Interviewer: What chemical problem does this site pose?

Designer: The target, a pyridoxamine 5'-phosphate oxidase family protein from a Solirubrobacterales bacterium, mixes aromatic and aliphatic side chains with charges and exposed loop backbone. A nanobody has to accommodate them together. All structures and outcomes here are computed predictions, untested by experiment.

Interviewer: The target sequence is: MGNKRKQIEMSEEEIQAFLDEERVAIVTSFGPRGWPHSMPLWYVVHDGKIRSWTFRKSQKVKNLERDPRATVLVEAGYDSYPELRGVMYETEAVIHDDMDTIVEYGLASAKRYAPGGGEPSPEMVEAFKAQAPKRVVIDFQPVHEVSWDHRKLGGVY

The starting nanobody is: QVQLVETGGGLVQPGGSLRLSCAASGFDFDFIIMGWARQVPGKGLEWVSYIFFGFLPFYQDSVKGRFTISRDNAKSTVYLQMNSLKPEDTAVYYCATEGYDEKSGEIRTSWGQGTQVTVSS

In silico complex, binder last:
Amino acid sequence: MGNKRKQIEMSEEEIQAFLDEERVAIVTSFGPRGWPHSMPLWYVVHDGKIRSWTFRKSQKVKNLERDPRATVLVEAGYDSYPELRGVMYETEAVIHDDMDTIVEYGLASAKRYAPGGGEPSPEMVEAFKAQAPKRVVIDFQPVHEVSWDHRKLGGVY
Amino acid sequence: QVQLVETGGGLVQPGGSLRLSCAASGFDFDFIIMGWARQVPGKGLEWVSYIFFGFLPFYQDSVKGRFTISRDNAKSTVYLQMNSLKPEDTAVYYCATEGYDEKSGEIRTSWGQGTQVTVSS
Repeated sequence: MGNKRKQIEMSEEEIQAFLDEERVAIVTSFGPRGWPHSMPLWYVVHDGKIRSWTFRKSQKVKNLERDPRATVLVEAGYDSYPELRGVMYETEAVIHDDMDTIVEYGLASAKRYAPGGGEPSPEMVEAFKAQAPKRVVIDFQPVHEVSWDHRKLGGVY
Repeated sequence: QVQLVETGGGLVQPGGSLRLSCAASGFDFDFIIMGWARQVPGKGLEWVSYIFFGFLPFYQDSVKGRFTISRDNAKSTVYLQMNSLKPEDTAVYYCATEGYDEKSGEIRTSWGQGTQVTVSS
């Protein structure tokens, strides 16, 4: 019997396909009292990496400004053991607050998530520009990665 | 549990106006989409208008210029102002949300009970 952990690891191509299928990442940072602070975030994939946005004044931004280390978990298949799959990154977060990055994130998120909203328009660009004072974009720069896909077990239970 | 309550439907003549309201309660998350879908007789459900990330409105092409979606910033309430109504706007209108559901760990669409809009002479 081989090492099942290595058997179920995803390739880089499989991870990218998985990230393209999923929509929410669980981001965990160091909270102010030393407890983990976990929050779900919608994300897009930018240059193969997870990128999200949030309100500038949120607790998660305060946590990441104090300590940029965060884990980022994307998972699926929770209601069926043979379908369990996911990727977890240990990351160092980079926070962007410039107009161009905010608009770029907004257009990517609309293309992915907004029914009928995939084409950019001047109205969308202006709406996302208006969000720049309120929000930041977070790039999660991976330093370590773990992945699993139980569908690779081939029915071994 | 997310609860969505619609009001404002009814019978109206072509060219008339109605305003739908949707009050949301019991939710713990920002929704990525909140707005209105409709069930047209003999067709499936379709999105009519929604607010993306709580600030960016979208409209189905057939209602652009006639319908206006808005949100009360102080409440979890979304409005759909429907002007210049046509018989083809006759449908059951549902308030709907799409967001992350912590209980299931899945993206979930939640629906209200629906309100009938009938546009007839």

Numbering runs sequentially along each chain. What do F52L and F53Q in CDR2, with Y100F in CDR3, do?

Designer: Predicted affinity falls sharply, and no reliable pose emerges. The original F52 and F53 lie against the target's helix around S109, and Y100 against target V24 and P40. The combined changes leave the cause uncertain.

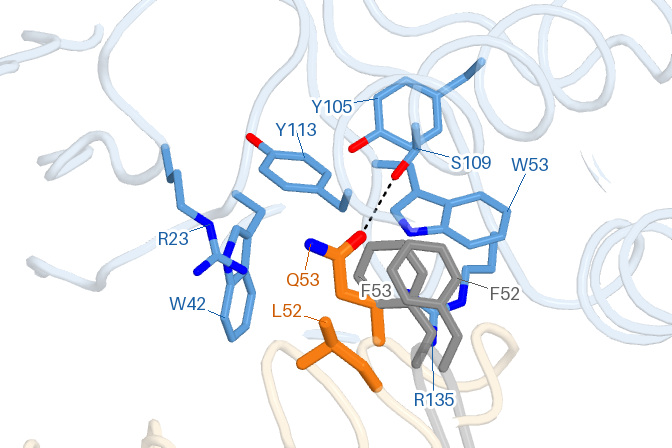
F53Q and F52L near target W53, S109 and Y113, with old side chains gray, new ones orange and target residues blue. Here and below, any dashes link polar atoms that lie close in one sampled model; a bond that most other predictions lack is treated as absent in the text.

Interviewer: And F53Q with F58M and E98Q?

Designer: Again predicted affinity drops steeply. Q53 hydrogen-bonds to target W53 and S109, but Q98 gives up the salt bridge to target R23, and M58 only grazes target Y113. The pose shifts, suggesting that the new bonds cannot offset the lost packing and charge pairing.

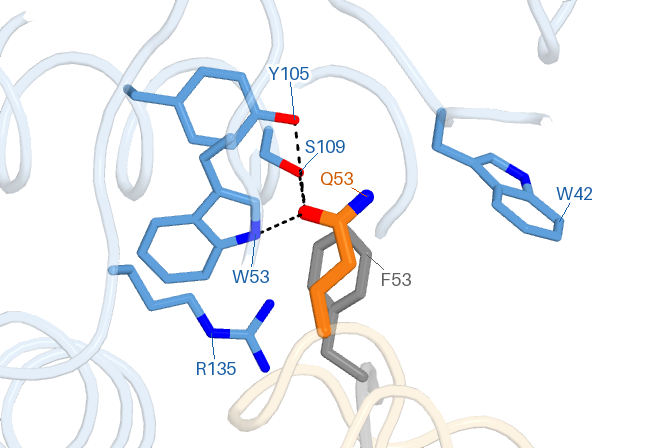
F53Q beside target W53 and S109.

Interviewer: What about I32L in CDR1, with F52L and I107A?

Designer: Predicted affinity rises, and this becomes the parent sequence. L32 keeps target W42 and Y113, A107 keeps target R23 and W42, and L52 retains only target A110. Binder E98 and E106 gain contacts, so smaller side chains may let the loops settle closer.

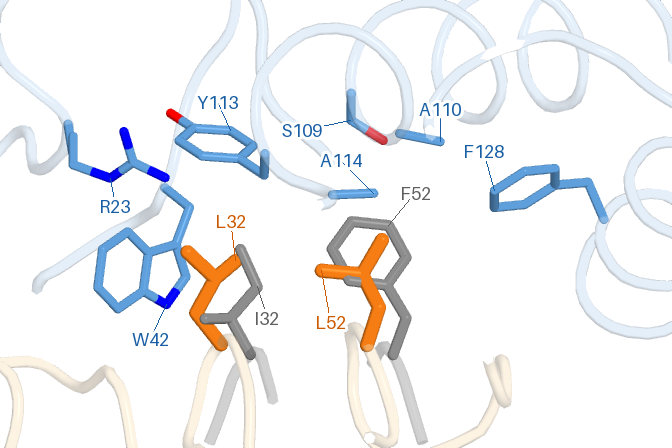
F52L and I32L near target W42, A110 and Y113.

Interviewer: How do L32D, Y100D, G105S and E106K fare?

Designer: They bring a large fall in predicted affinity, with no dependable pose. L32 and Y100 cover hydrophobic target residues, where burying aspartates would probably be costly.

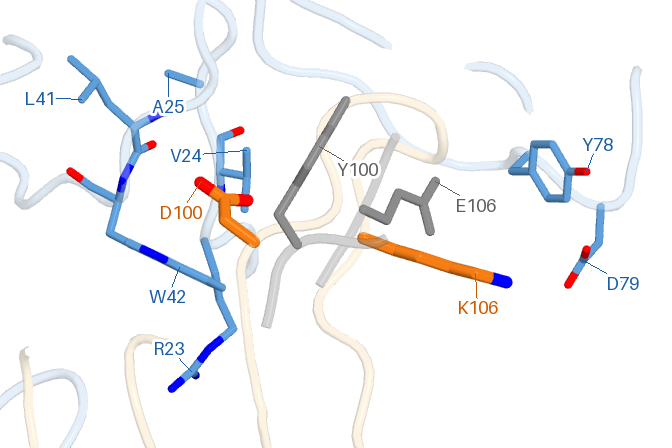
Y100D and E106K, overlaid on the parent's pose, near target V24, W42 and Y78.

Interviewer: And F55R, L56E and S104L?

Designer: Predicted affinity plunges, and the binder's placement is uncertain. In the parent, F55 and L56 meet target F128 and its neighbours, a largely nonpolar patch that plausibly disfavors charges.

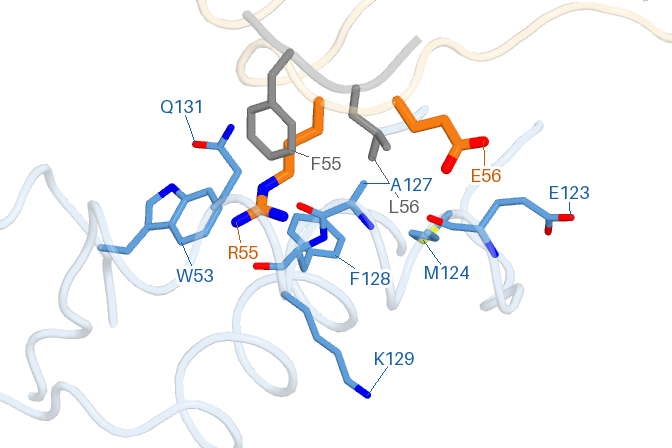
F55R and L56E, overlaid on the parent's pose, near target M124 and F128.

Interviewer: What happens with L32Q, Y100M, S104L and E106R?

Designer: Predicted affinity falls. M100 still covers target V24 and P40, but Q32 and L104 hold no lasting contact. R106 loses the glutamate's hydrogen bonds to the backbone of target G77 and Y78.

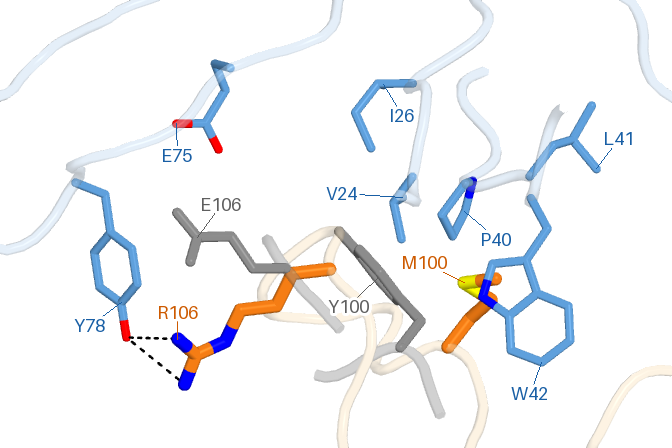
Y100M and E106R near target V24, P40 and Y78.

Interviewer: And F55L, G99E, Y100F and A107Y?

Designer: The fall in predicted affinity is large, leaving no trustworthy pose. Binder G99 and A107 sit by target W42, so crowding is possible, as is weaker packing from the smaller L55.

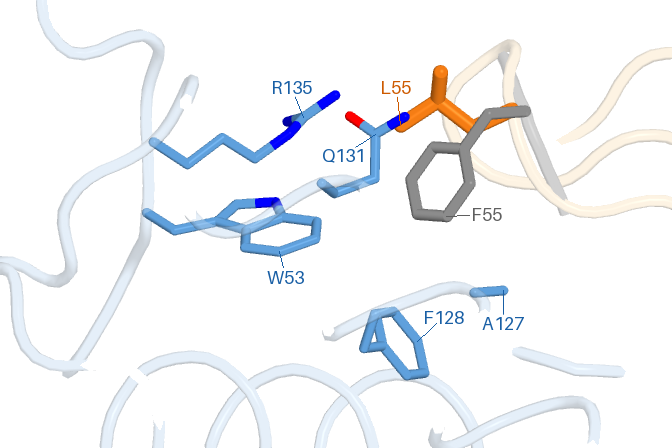
F55L, overlaid on the parent's pose, near target W53 and F128.

Interviewer: What do I33W, G99M, G105R and E106R do?

Designer: Predicted affinity rises, making this the new parent sequence. W33 stays on target P115, M99 only brushes target W42, and R105 reaches target Y78. R106 loses its backbone bonds but removes a likely repulsion with target E75. Binder Y50 switches its backbone hydrogen bond from target P115 to G116. No single change can take the credit.

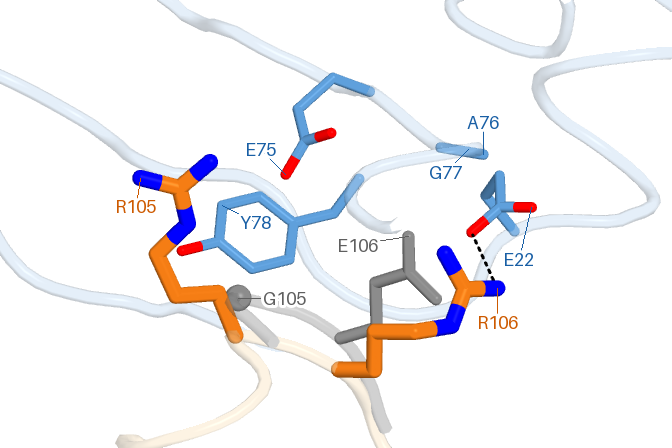
E106R and G105R near target E75 and Y78.

Interviewer: How about L32F, Y50L, M99H and Y100E?

Designer: Predicted affinity drops far below the parent's, without a reliable pose. Leucine cannot make Y50's side-chain hydrogen bond, and E100 brings charge to a nonpolar spot. Either could contribute.

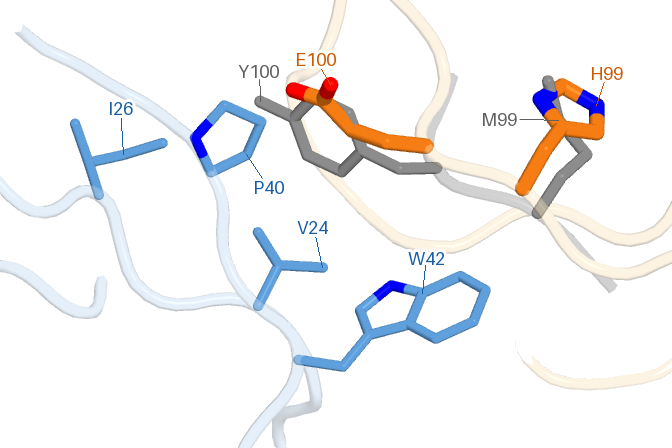
Y100E and M99H near target V24, P40 and W42.

Interviewer: And W33I, Y50W, L52W and L56F?

Designer: Predicted affinity falls heavily, and the pose is unresolved. The parent's Y50, L52 and L56 already fit against the target around A114 and F128, so larger rings may lack room.

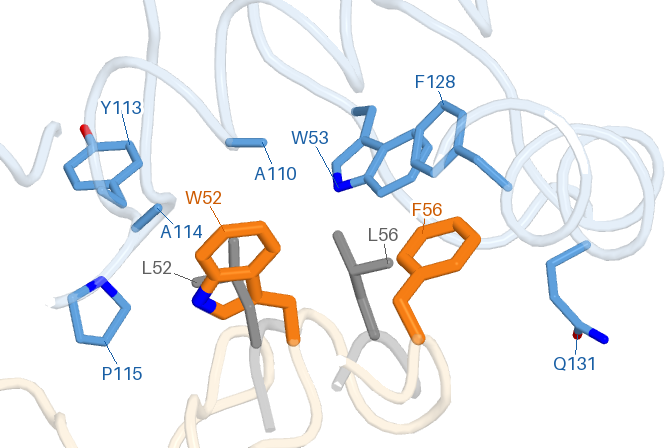
L56F and L52W near target A110, A114 and F128.

Interviewer: What about Y50D, F53E, L56M and Y100S?

Designer: A steep fall in predicted affinity follows, with no convincing pose. Rings that cover target P115, W53 and V24 give way to acidic or small polar groups, probably sacrificing packing.

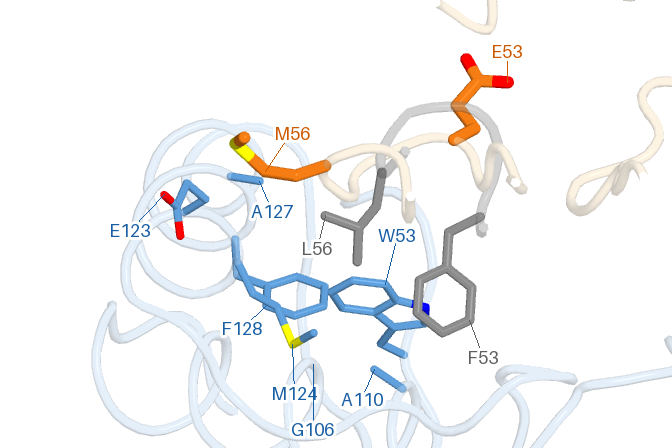
F53E and L56M, overlaid on the parent's pose, near target W53, M124 and F128.

Interviewer: And W33L, F53Y, F55Q and R105Y?

Designer: Predicted affinity sinks sharply. Binder Y53 hydrogen-bonds to the target's Y105, and Q55 to target Q131, but both lose target F128. The binder's own Y105 loses target Y78. Polar gains seem a poor exchange for that packing.

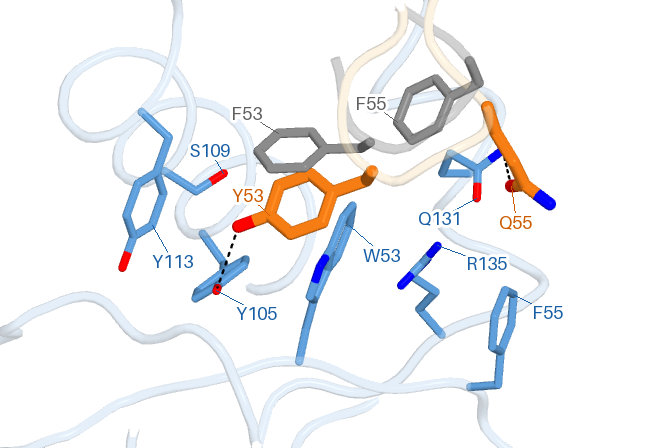
F53Y and F55Q near target W53, Y105 and Q131.

Interviewer: What comes of D28L, W33I, F58E and A107T?

Designer: Predicted affinity falls a long way, and no pose is dependable. D28 and F58 have no stable target contact in the parent, and isoleucine has covered target P115 before, so contacts hardly explain this.

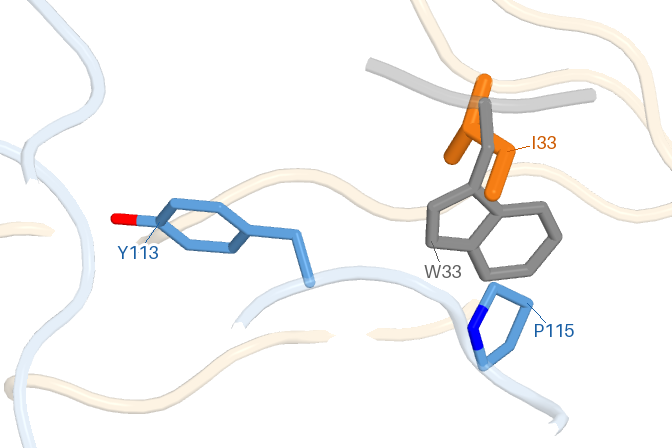
W33I, overlaid on the parent's pose, near target Y113 and P115.

Interviewer: And F31A, W33I, M99G and A107T?

Designer: Predicted affinity declines. I33 keeps target P115, while A31 and G99 change little locally. T107 loses target R23, and binder W47, L52 and F53 each shed packing, which may outweigh a new salt bridge from R106 to target D79.

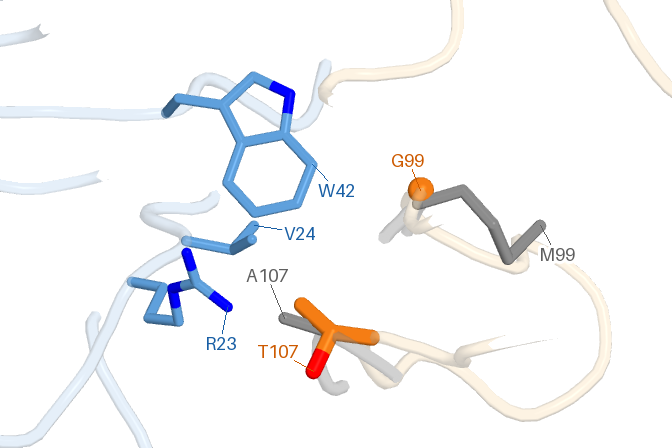
A107T and M99G near target R23 and W42.

Interviewer: How do W33I, F58E, A107T and R108K compare?

Designer: Predicted affinity is lower than the parent's. T107 trades packing on target R23 and W42 for a hydrogen bond to W42, E58 skims target M124, and K108 makes no lasting contact. Binder W47 again loses target G116, hinting that W33 helps seat it.

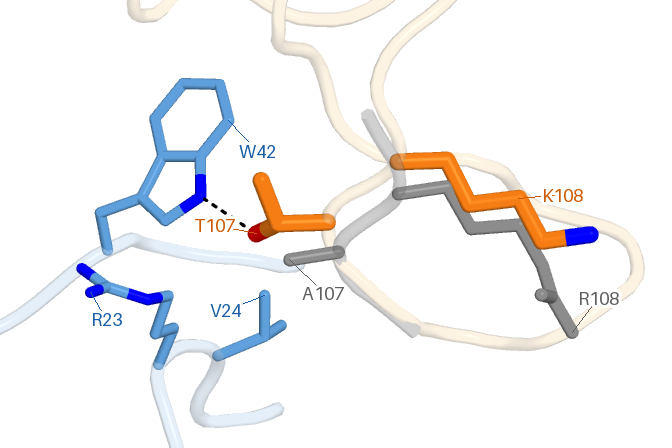
A107T and R108K near target R23 and W42.

Interviewer: And L32G, Y50F and F58M?

Designer: These lower predicted affinity. G32 loses target Y113 and scarcely reaches W42, while F50 lacks the hydroxyl that bonds to target G116. M58 gains target A114, apparently too little to compensate.

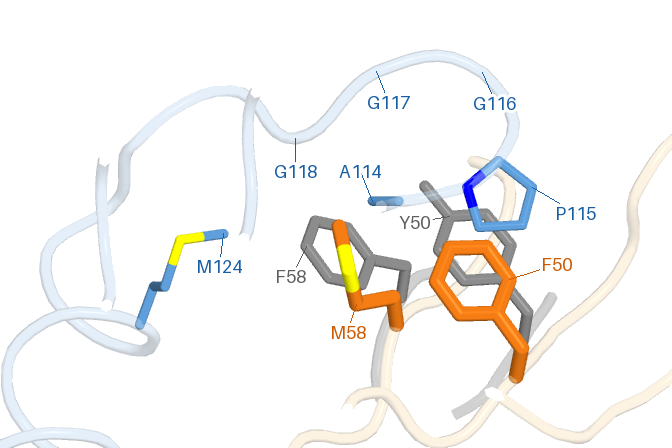
Y50F and F58M near target A114, P115 and G116.

Interviewer: What about F29E, W33T and M99I?

Designer: Predicted affinity falls sharply. E29 loses the phenylalanine's contact with target P40, T33 only grazes target P115, and I99 remains marginal at target W42. Thinner hydrophobic cover from CDR1 is a plausible cause.

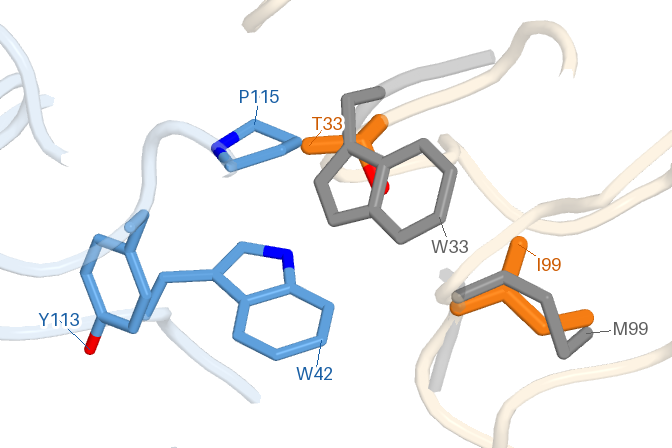
W33T and M99I near target W42, Y113 and P115.

Interviewer: Which design comes out best overall?

Designer: The one carrying I32L, I33W, F52L, G99M, G105R, E106R and I107A. Its predicted affinity is far above the start's, and its modelled interface is confident.

Its sequence is: QVQLVETGGGLVQPGGSLRLSCAASGFDFDFLWMGWARQVPGKGLEWVSYILFGFLPFYQDSVKGRFTISRDNAKSTVYLQMNSLKPEDTAVYYCATEMYDEKSRRARTSWGQGTQVTVSS

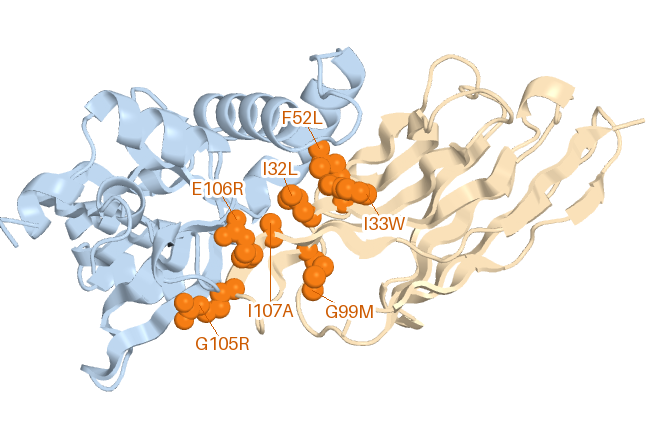
The final complex, with the target pale blue, the binder pale orange and side chains that differ from the start as orange spheres.

Interviewer: So what does this target want from a binder?

Designer: The predictions favor broad hydrophobic cover, though grouped changes make each position's role an inference. In CDR2, that means phenylalanines at 53 and 55 against target W53 and F128, flanked by leucines at 52 and 56. Binder W33, W47 and Y50 cover the target's P115 loop, with Y50's hydroxyl bonding to its backbone. L32 meets target W42 and Y113, while F29 and Y100 cover target P40.

Around target R23, the predictions favor a salt bridge from E98 and a small alanine at 107, with R105 resting on target Y78. They disfavor charges on the hydrophobic patches, enlarging several CDR2 side chains together, and trading aromatic packing for hydrogen bonds.